Q: What surface does the binder cover on this target, an endonuclease domain-containing protein from an Ignavibacteria bacterium?

The target sequence is: MRNPYEQIDMIKIARQMRKKMTPAERKLWERLRGRRLGGFKFLRQHVVRDSIADFYCHELRLIIEVDGEAHQSPIQQERDDERDFQLAAHGYCTVRVSNADVLTDLDAVCERLLDLIYAEIDHLL

The starting design, a 68-residue minibinder, is: MREFLEFLARILRFLSEILEESRGRSRRTQRILQIIEKMLGIVDSESLDHRQIEIILAFIQHVLRELE

A model of the two together, with the target as the first chain:
């Protein structure tokens, strides 16, 4: 059983991160807020199990990560894959979008996300 | 609950008809129609849980916005 003080610390950290969104996160948030993407409610910097998701939709168990790691090593990619696999074992779906794509081609990012939302709806029905 | 499910089915059929009349040629419209058909199957079977109802309601709102 987790220490309650650890849960409190994670909540405080998430609140502070919500105050300091990156430019890419701010641009994407404007397209997600108010149920603007697919009619679903997204939360920003939300605690999911042992981590903080950039954006989270509880209705779909969908996590969206804005990844500024376009030049990451294969070892770091393998660690991300392992984390995503562990979350999937608990019913979560993780989608990663590049920071650069959000800043330069936000419409294409949103189209891809909407297609993935439709696929997730189809899976959950 | 049965009356509510019949209401959802009526809305979903109405939206499907509107989308088909608008000549749903886009890939997006065809995908929406496929999802509506699957939702109707679940609503008619009356095997919905609360999460599925929330998904259907959110999707209806989305489709209405697409029609604007």
């Amino acid at each position: 059983m987790r220490n309650p003080y650890e849960q409190i610390d994670m909540i405080k950290i998430a609140r502070q991160m919500r105050k300091k969104m990156t430019p890419a996160e701010r641009k994407l948030w404007e397209r997600l807020r108010g149920r603007r993407l697919g009619g679903f409610k997204f939360l920003r910097q939300h605690v999911v199990r042992d981590s903080i998701a950039d954006f989270y939709c509880h209705e779909l168990r969908l996590i969206i990560e804005v990844d500024g790691e376009a030049h990451q090593s294969p070892i770091q990619q393998e660690r991300d894959d392992e984390r995503d696999f562990q979350l999937a074992a608990h019913g979560y779906c993780t989608v990663r979008v590049s920071n650069a794509d959000v800043l330069t081609d936000l419409d294409a990012v949103c189209e891809r996300l909407l297609d993935l939302i439709y696929a997730e709806i189809d899976h959950l029905l | 609950m049965r009356e509510f499910l019949e209401f959802l089915a009526r809305i979903l059929r109405f939206l499907s008809e509107i989308l088909e009349e608008s000549r749903g040629r886009s890939r997006r419209t065809q995908r929406i129609l496929q999802i509506i058909e699957k939702m109707l199957g679940i609503v008619d079977s009356e095997s919905l849980d609360h999460r599925q109802i929330e998904i259907i309601l959110a999707f209806i709102q989305h489709v209405l916005r697409e029609l604007e």

A: Its second and third helices cover the end of the target chain and some neighbouring loops. The target offers a hydrophobic patch made of F40, L114, Y118, I121, L124 and L125, bordered by acidic E59, E111, D115 and D122 and basic R35, R36 and R61. All structures and binding outcomes here are computed, so experiments might show something different.

Q: How does R to E at position 65 affect the thermodynamic favourability of binding?

A: It is predicted to go down. The binder's R65 hydrogen bonds to the backbone of target R35, and the mutant cannot be placed reliably on the target. Glutamate probably cannot replace arginine as a hydrogen bond donor. The starting sequence remains the working design.

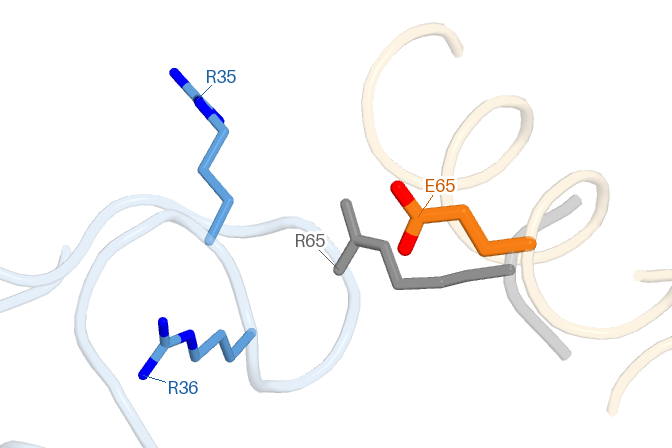
R to E at position 65 near target R35 and R36, with the old side chain gray, the new one orange and target residues blue. Dashes in these pictures mark polar contacts in a single prediction; the description keeps to bonds found in a majority of the models.

Q: Does I to W at position 42 leave binding better or worse?

A: Worse, by prediction. The binder's I42 rests against target L125, whereas tryptophan leaves the binding arrangement uncertain. Its large ring may be hard to accommodate here, and isoleucine stays.

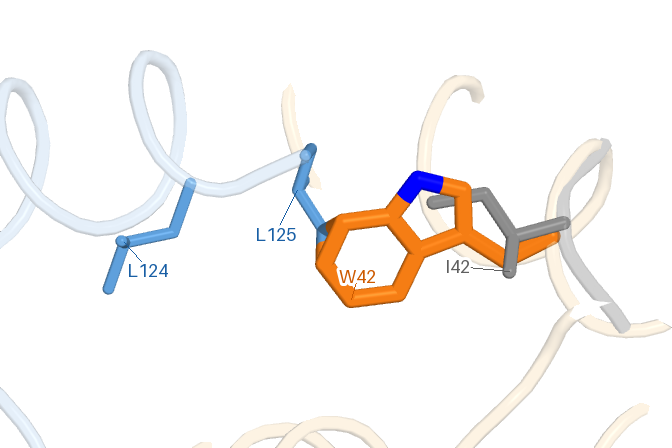
I to W at position 42, with target L124 and L125.

Q: Imagine a mutant differing only by A to P at position 58. How would its affinity compare?

A: Its predicted affinity is higher, and it becomes the working design. Both residues sit against target F40. Elsewhere, binder R51 and Q52 lose their hydrogen bonds to the backbones of target E59 and L124, but binder E54 is no longer close to the like-charged target E59. Proline often distorts a helix, so it may shift the third helix and ease that repulsion.

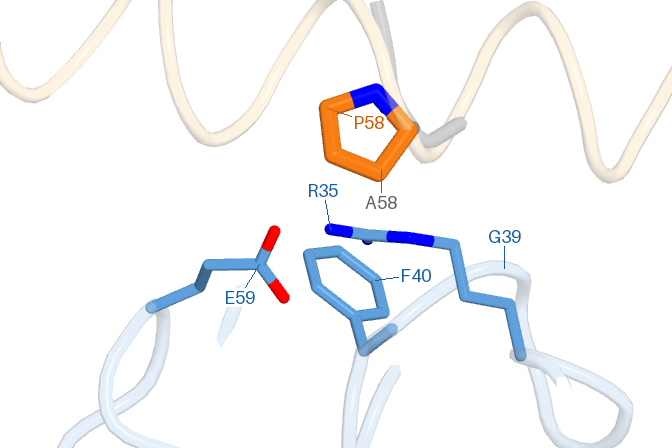
A to P at position 58, with target R35, G39, F40 and E59.

Q: Is F to Y at position 59 an improvement over the working design?

A: No, it is a large predicted step backward, so phenylalanine stays. The binder's F59 lies against target Y118, and the mutant has no dependable bound structure. The added hydroxyl may be costly to bury in this hydrophobic patch.

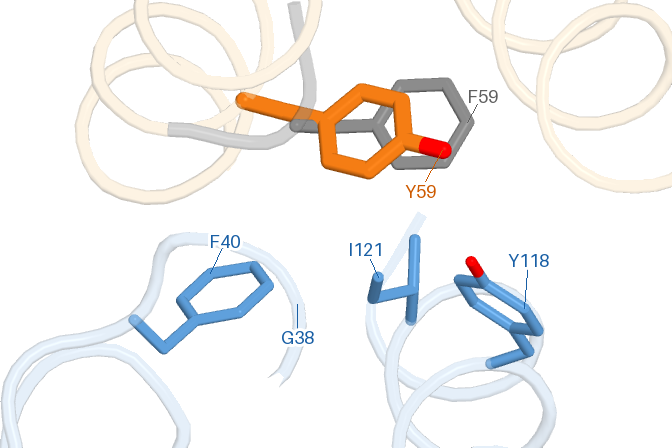
F to Y at position 59, with target G38, F40, Y118 and I121.

Q: Does R to H at position 51 make a better binder?

A: No, modelled binding is about the same, and arginine stays. The binder's R51 touches target L124 and the similarly charged R61. Histidine keeps the leucine contact, leaves R61 and hydrogen bonds to the backbone of target E59. The lost packing may offset the more comfortable polar arrangement.

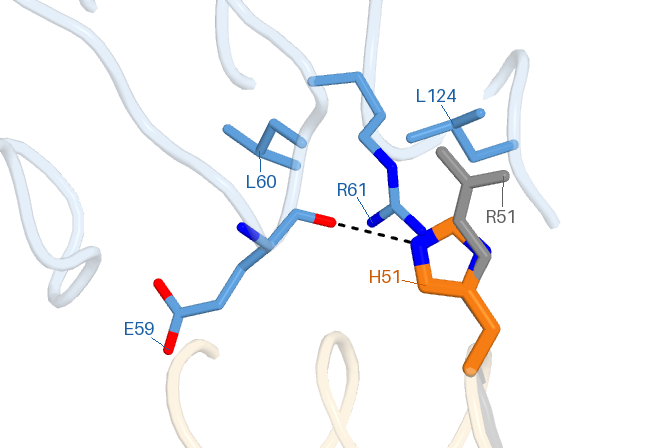
R to H at position 51, with target E59, L60, R61 and L124.

Q: What's the likely effect of S to Q at position 22?

A: No real change is expected. This position is in the binder's first helix, where neither residue makes lasting contact with the target. The edit is set aside.

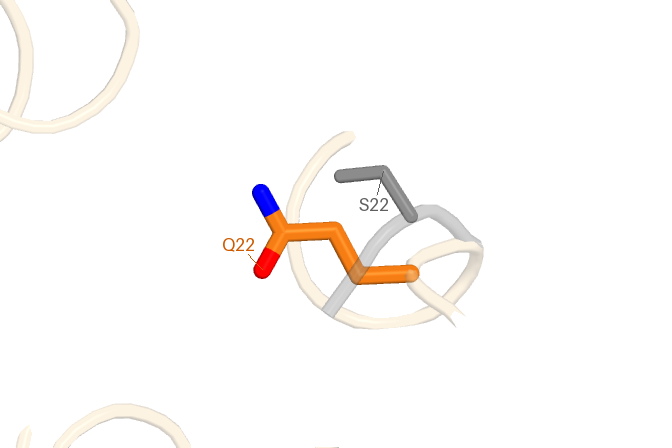
S to Q at position 22, with no target residue close enough to draw.

Q: What happens to the favourability of binding with I to Y at position 32?

A: It falls sharply in the predictions, and the edit is dropped. The binder's I32, in the second helix, meets target Y118. The mutant's placement is uncertain, perhaps because a rigid, polar-tipped ring fits poorly against that tyrosine.

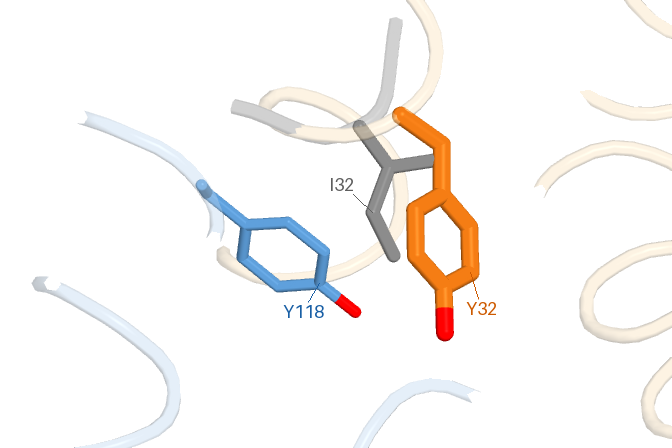
I to Y at position 32, with target Y118.

Q: Tell me whether Q to E at position 52 leaves binding better or worse.

A: Neither; predicted binding is about equal. The binder's Q52 only grazes target L124 and L125. Glutamate settles against L125, as does binder I55, while binder R28 gains a salt bridge to target D115. These extra contacts bring no clear benefit, so glutamine stays.

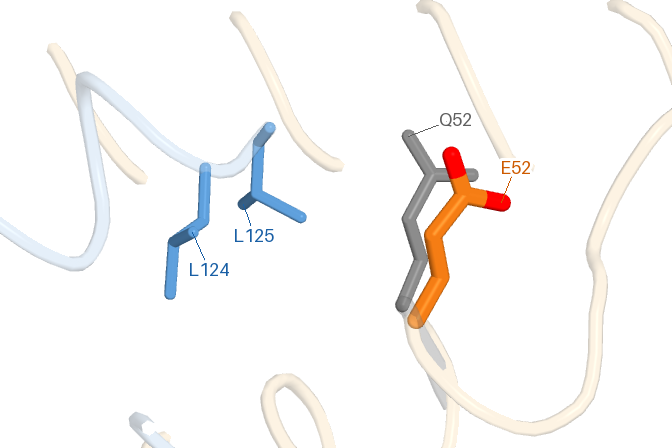
Q to E at position 52, with target L124 and L125.

Q: Suppose the only edit is D to E at position 44. How would affinity compare?

A: Computed affinity is comparable. The edit lengthens an acidic side chain in the second helix, but neither version steadily engages the target. The working design is unchanged.

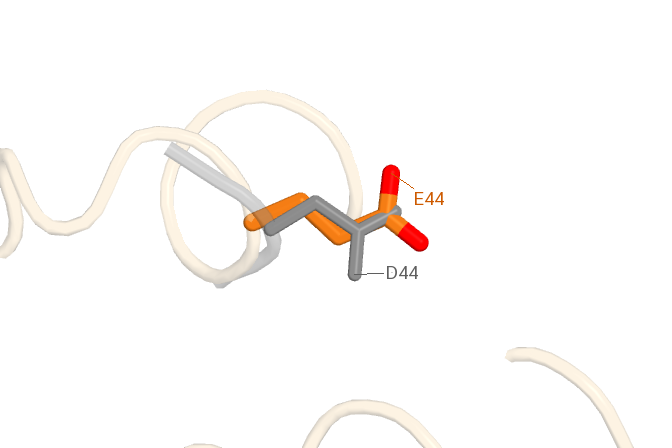
D to E at position 44, with no target residue close enough to draw.

Q: Is the mutant with I to M at position 32 an improvement?

A: Yes, a predicted improvement, and it is carried forward. Methionine keeps the contact with target Y118, and binder R28 gains a salt bridge to target D115. A flexible, unbranched hydrophobic chain may adapt to this spot better than branched isoleucine or bulky tyrosine.

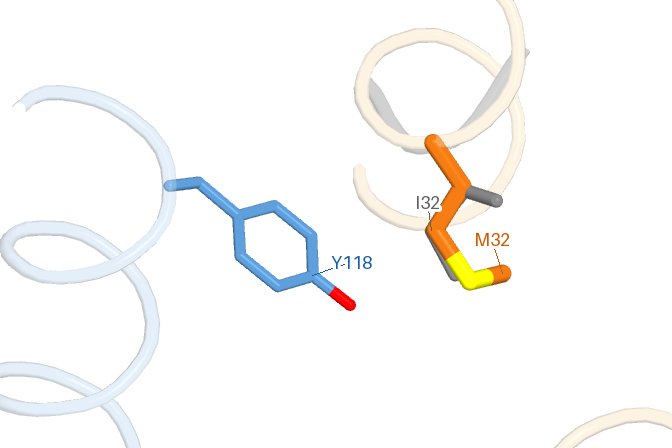
I to M at position 32, with target Y118.

Q: Does R to V at position 31 make this a better binder?

A: No, a worse one by prediction, so arginine stays. The binder's R31 touches target Y118 and forms a salt bridge with D115. Valine preserves only the tyrosine contact, suggesting that positive charge is useful beside this acidic stretch.

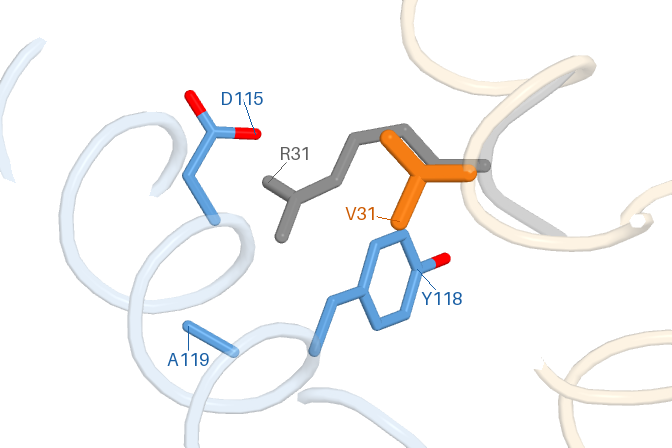
R to V at position 31, with target D115, Y118 and A119.

Q: What is E to Q at position 68 likely to do?

A: A gain in binding is predicted, and the edit joins the working design. Neither residue at the binder's tail holds a contact with the target, so contacts do not explain the gain. Removing a negative charge might suit the site's acidic border.

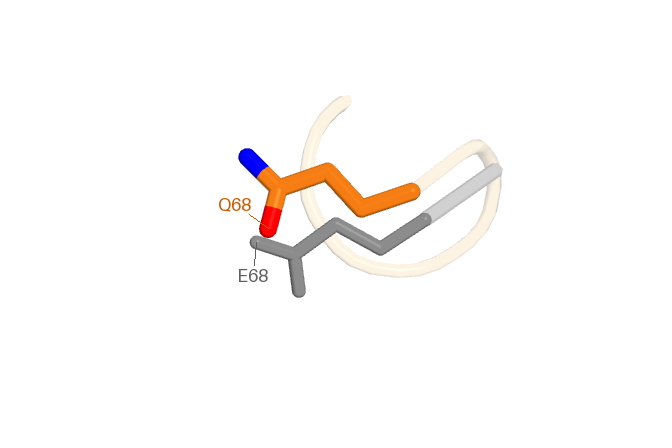
E to Q at position 68, with no target residue close enough to draw.

Q: How does I to K at position 42 affect the favourability of binding?

A: It is computed to go up, and lysine is kept. It only brushes target L125, where isoleucine sat snugly, but binder Q52 now meets L125 and regains its hydrogen bond to the backbone of target L124. A flexible, positive side chain may suit the end of the target chain better than isoleucine or tryptophan.

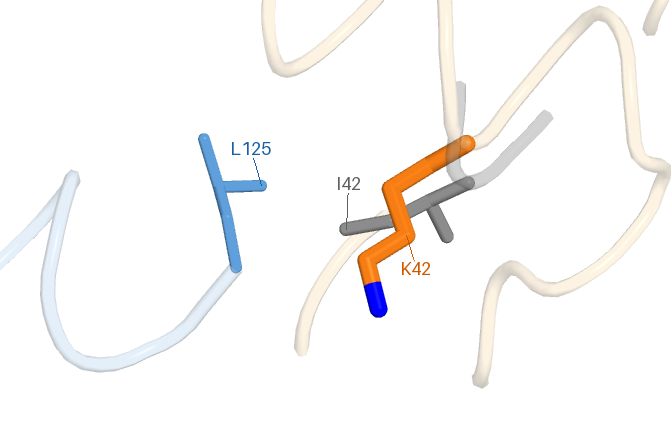
I to K at position 42, with target L125.

Q: On this working design, does F to Y at position 59 leave binding better or worse?

A: Far worse in the predictions, and it is not kept. Both rings lie against target Y118 and I121, and binder K42 even gains a hydrogen bond to the backbone of target L125. The contacts do not account for the loss, though burying the hydroxyl could.

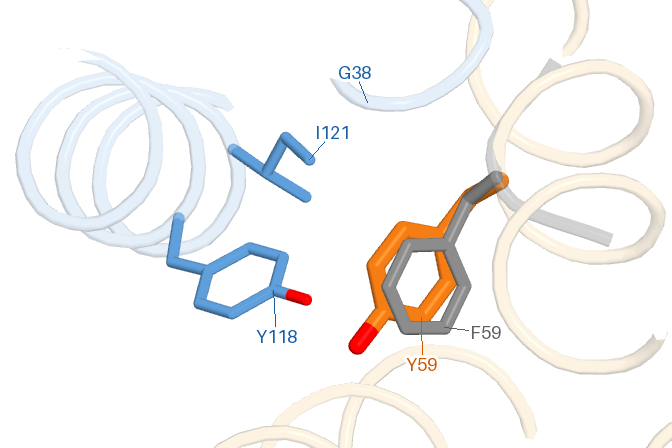
F to Y at position 59, with target G38, Y118 and I121.

Q: Picture the working design with just H to G at position 62. How would its affinity compare?

A: Modelled affinity is higher, so glycine is adopted. The binder's H62 touches target G38, L114 and Y118 and hydrogen bonds to Y118, while glycine merely skims G38 and G39. However, binder I35 now reaches target I121, binder P58 meets target E59, and binder K42 hydrogen bonds to the backbone of target L125. Removing the side chain may let the surrounding interface fit more closely.

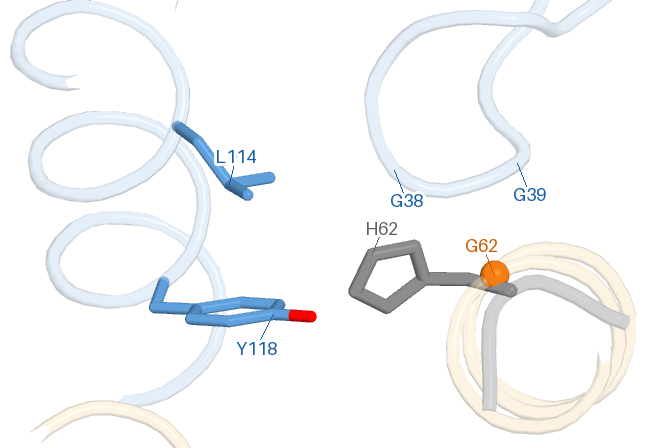
H to G at position 62, with target G38, G39, L114 and Y118.

Q: With that glycine in place, is F to Y at position 59 an improvement?

A: No, it is a predicted step backward, and phenylalanine stays. Either ring contacts target Y118 and I121. The extra room nearby may soften the penalty, but the position still seems to prefer a wholly nonpolar ring.

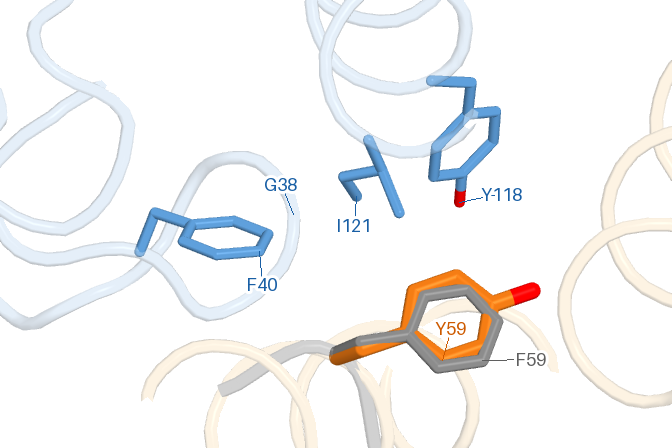
F to Y at position 59, with target G38, F40, Y118 and I121.

Q: Does T to L at position 29 give a better binder?

A: No, predicted binding is much the same. Although its second-helix neighbours touch the target, neither residue here does so consistently, and the added hydrophobic surface apparently finds no partner. Threonine stays.

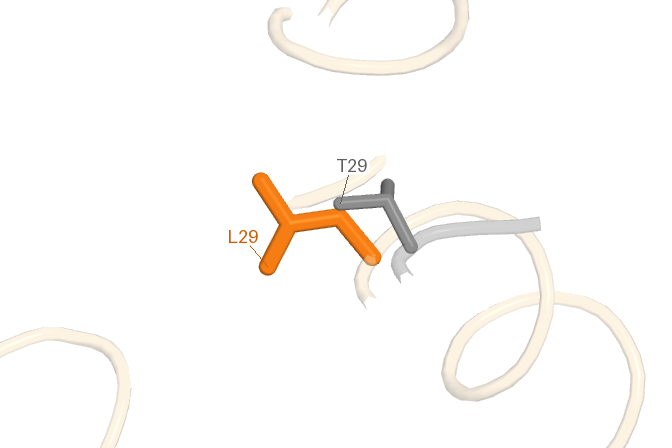
T to L at position 29, with no target residue close enough to draw.

Q: What's the likely effect of Q to N at position 61?

A: A loss in binding is expected, so glutamine stays. The binder's Q61 lightly touches target R35 and G39, while the shorter asparagine makes no lasting contact. Reach toward this loop may matter, though such faint contacts are thin evidence.

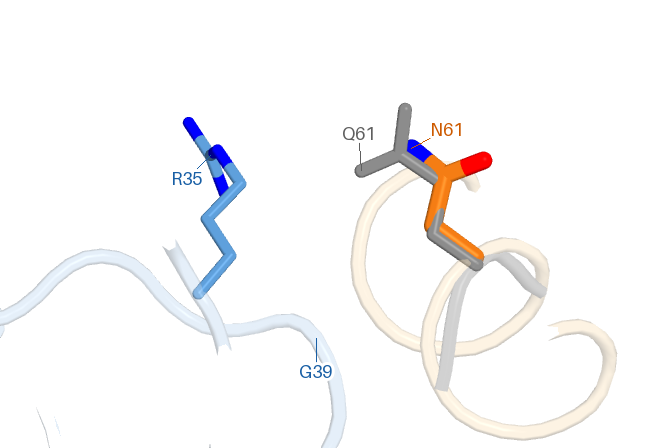
Q to N at position 61, with target R35 and G39.

Q: How is the favourability of binding affected by K to H at position 38?

A: It is essentially unaffected in the predictions, and lysine stays. The binder's K38 forms a salt bridge with target D122, hydrogen bonds to its backbone and touches L125. Histidine still touches L125 and hydrogen bonds to D122, which may be enough despite losing the salt bridge. The mutant also loses the contacts of binder R28 with target Y118 and binder I35 with target I121.

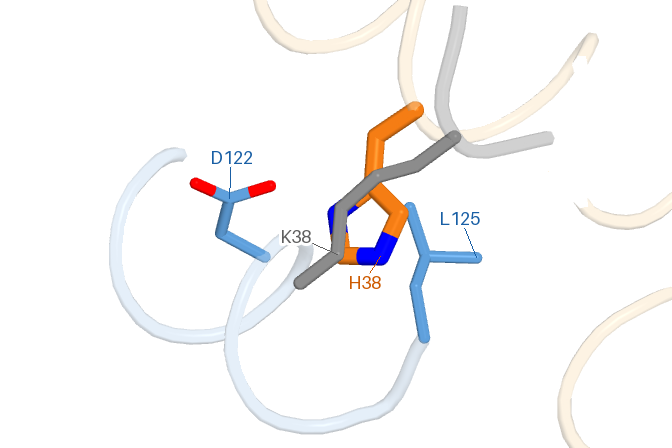
K to H at position 38, with target D122 and L125.

Q: Which design comes out best overall?

A: The one combining A to P at position 58, I to M at position 32, E to Q at position 68, I to K at position 42 and H to G at position 62. It is predicted to bind far better than the start, with a confidently modelled interface.

Its sequence is: MREFLEFLARILRFLSEILEESRGRSRRTQRMLQIIEKMLGKVDSESLDHRQIEIILPFIQGVLRELQ

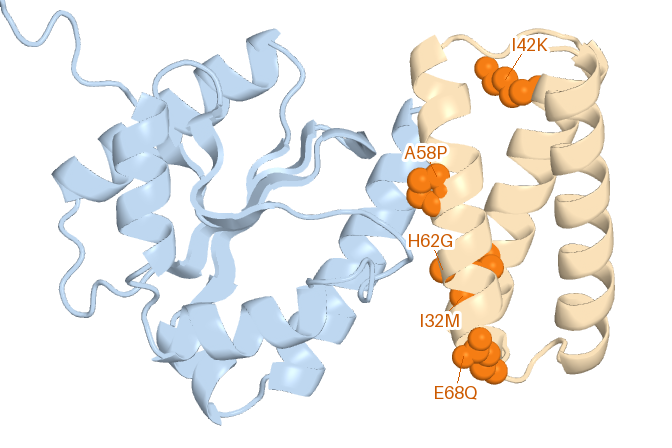
The whole final complex, with the target pale blue, the binder pale orange and side chains that differ from the start as orange spheres.

Q: What does this target want from a binder?

A: The predictions favour a nonpolar centre. Binder M32, I35 and F59 gather around target Y118, with I35 and F59 also reaching I121. Binder I55 and P58 cover target F40, and binder M39 meets target L125.

Around that centre, they favour long, positive side chains facing the target's acids: binder R27 pairs with D115, R28 with E111 and K38 with D122, although histidine does about as well at position 38. Arginine is also preferred to valine at position 31. Binder K42, Q52 and R65 supply hydrogen bonds to the target backbone at L125, L124 and R35, respectively. At binder position 62, glycine is favoured over histidine despite making less contact itself.

In the binder, the predictions argue against tyrosine at positions 32 and 59, tryptophan at 42, glutamate at 65 and shortening Q61 to asparagine. The most consistent preference is for phenylalanine over tyrosine at position 59, which holds in every working design where they are compared.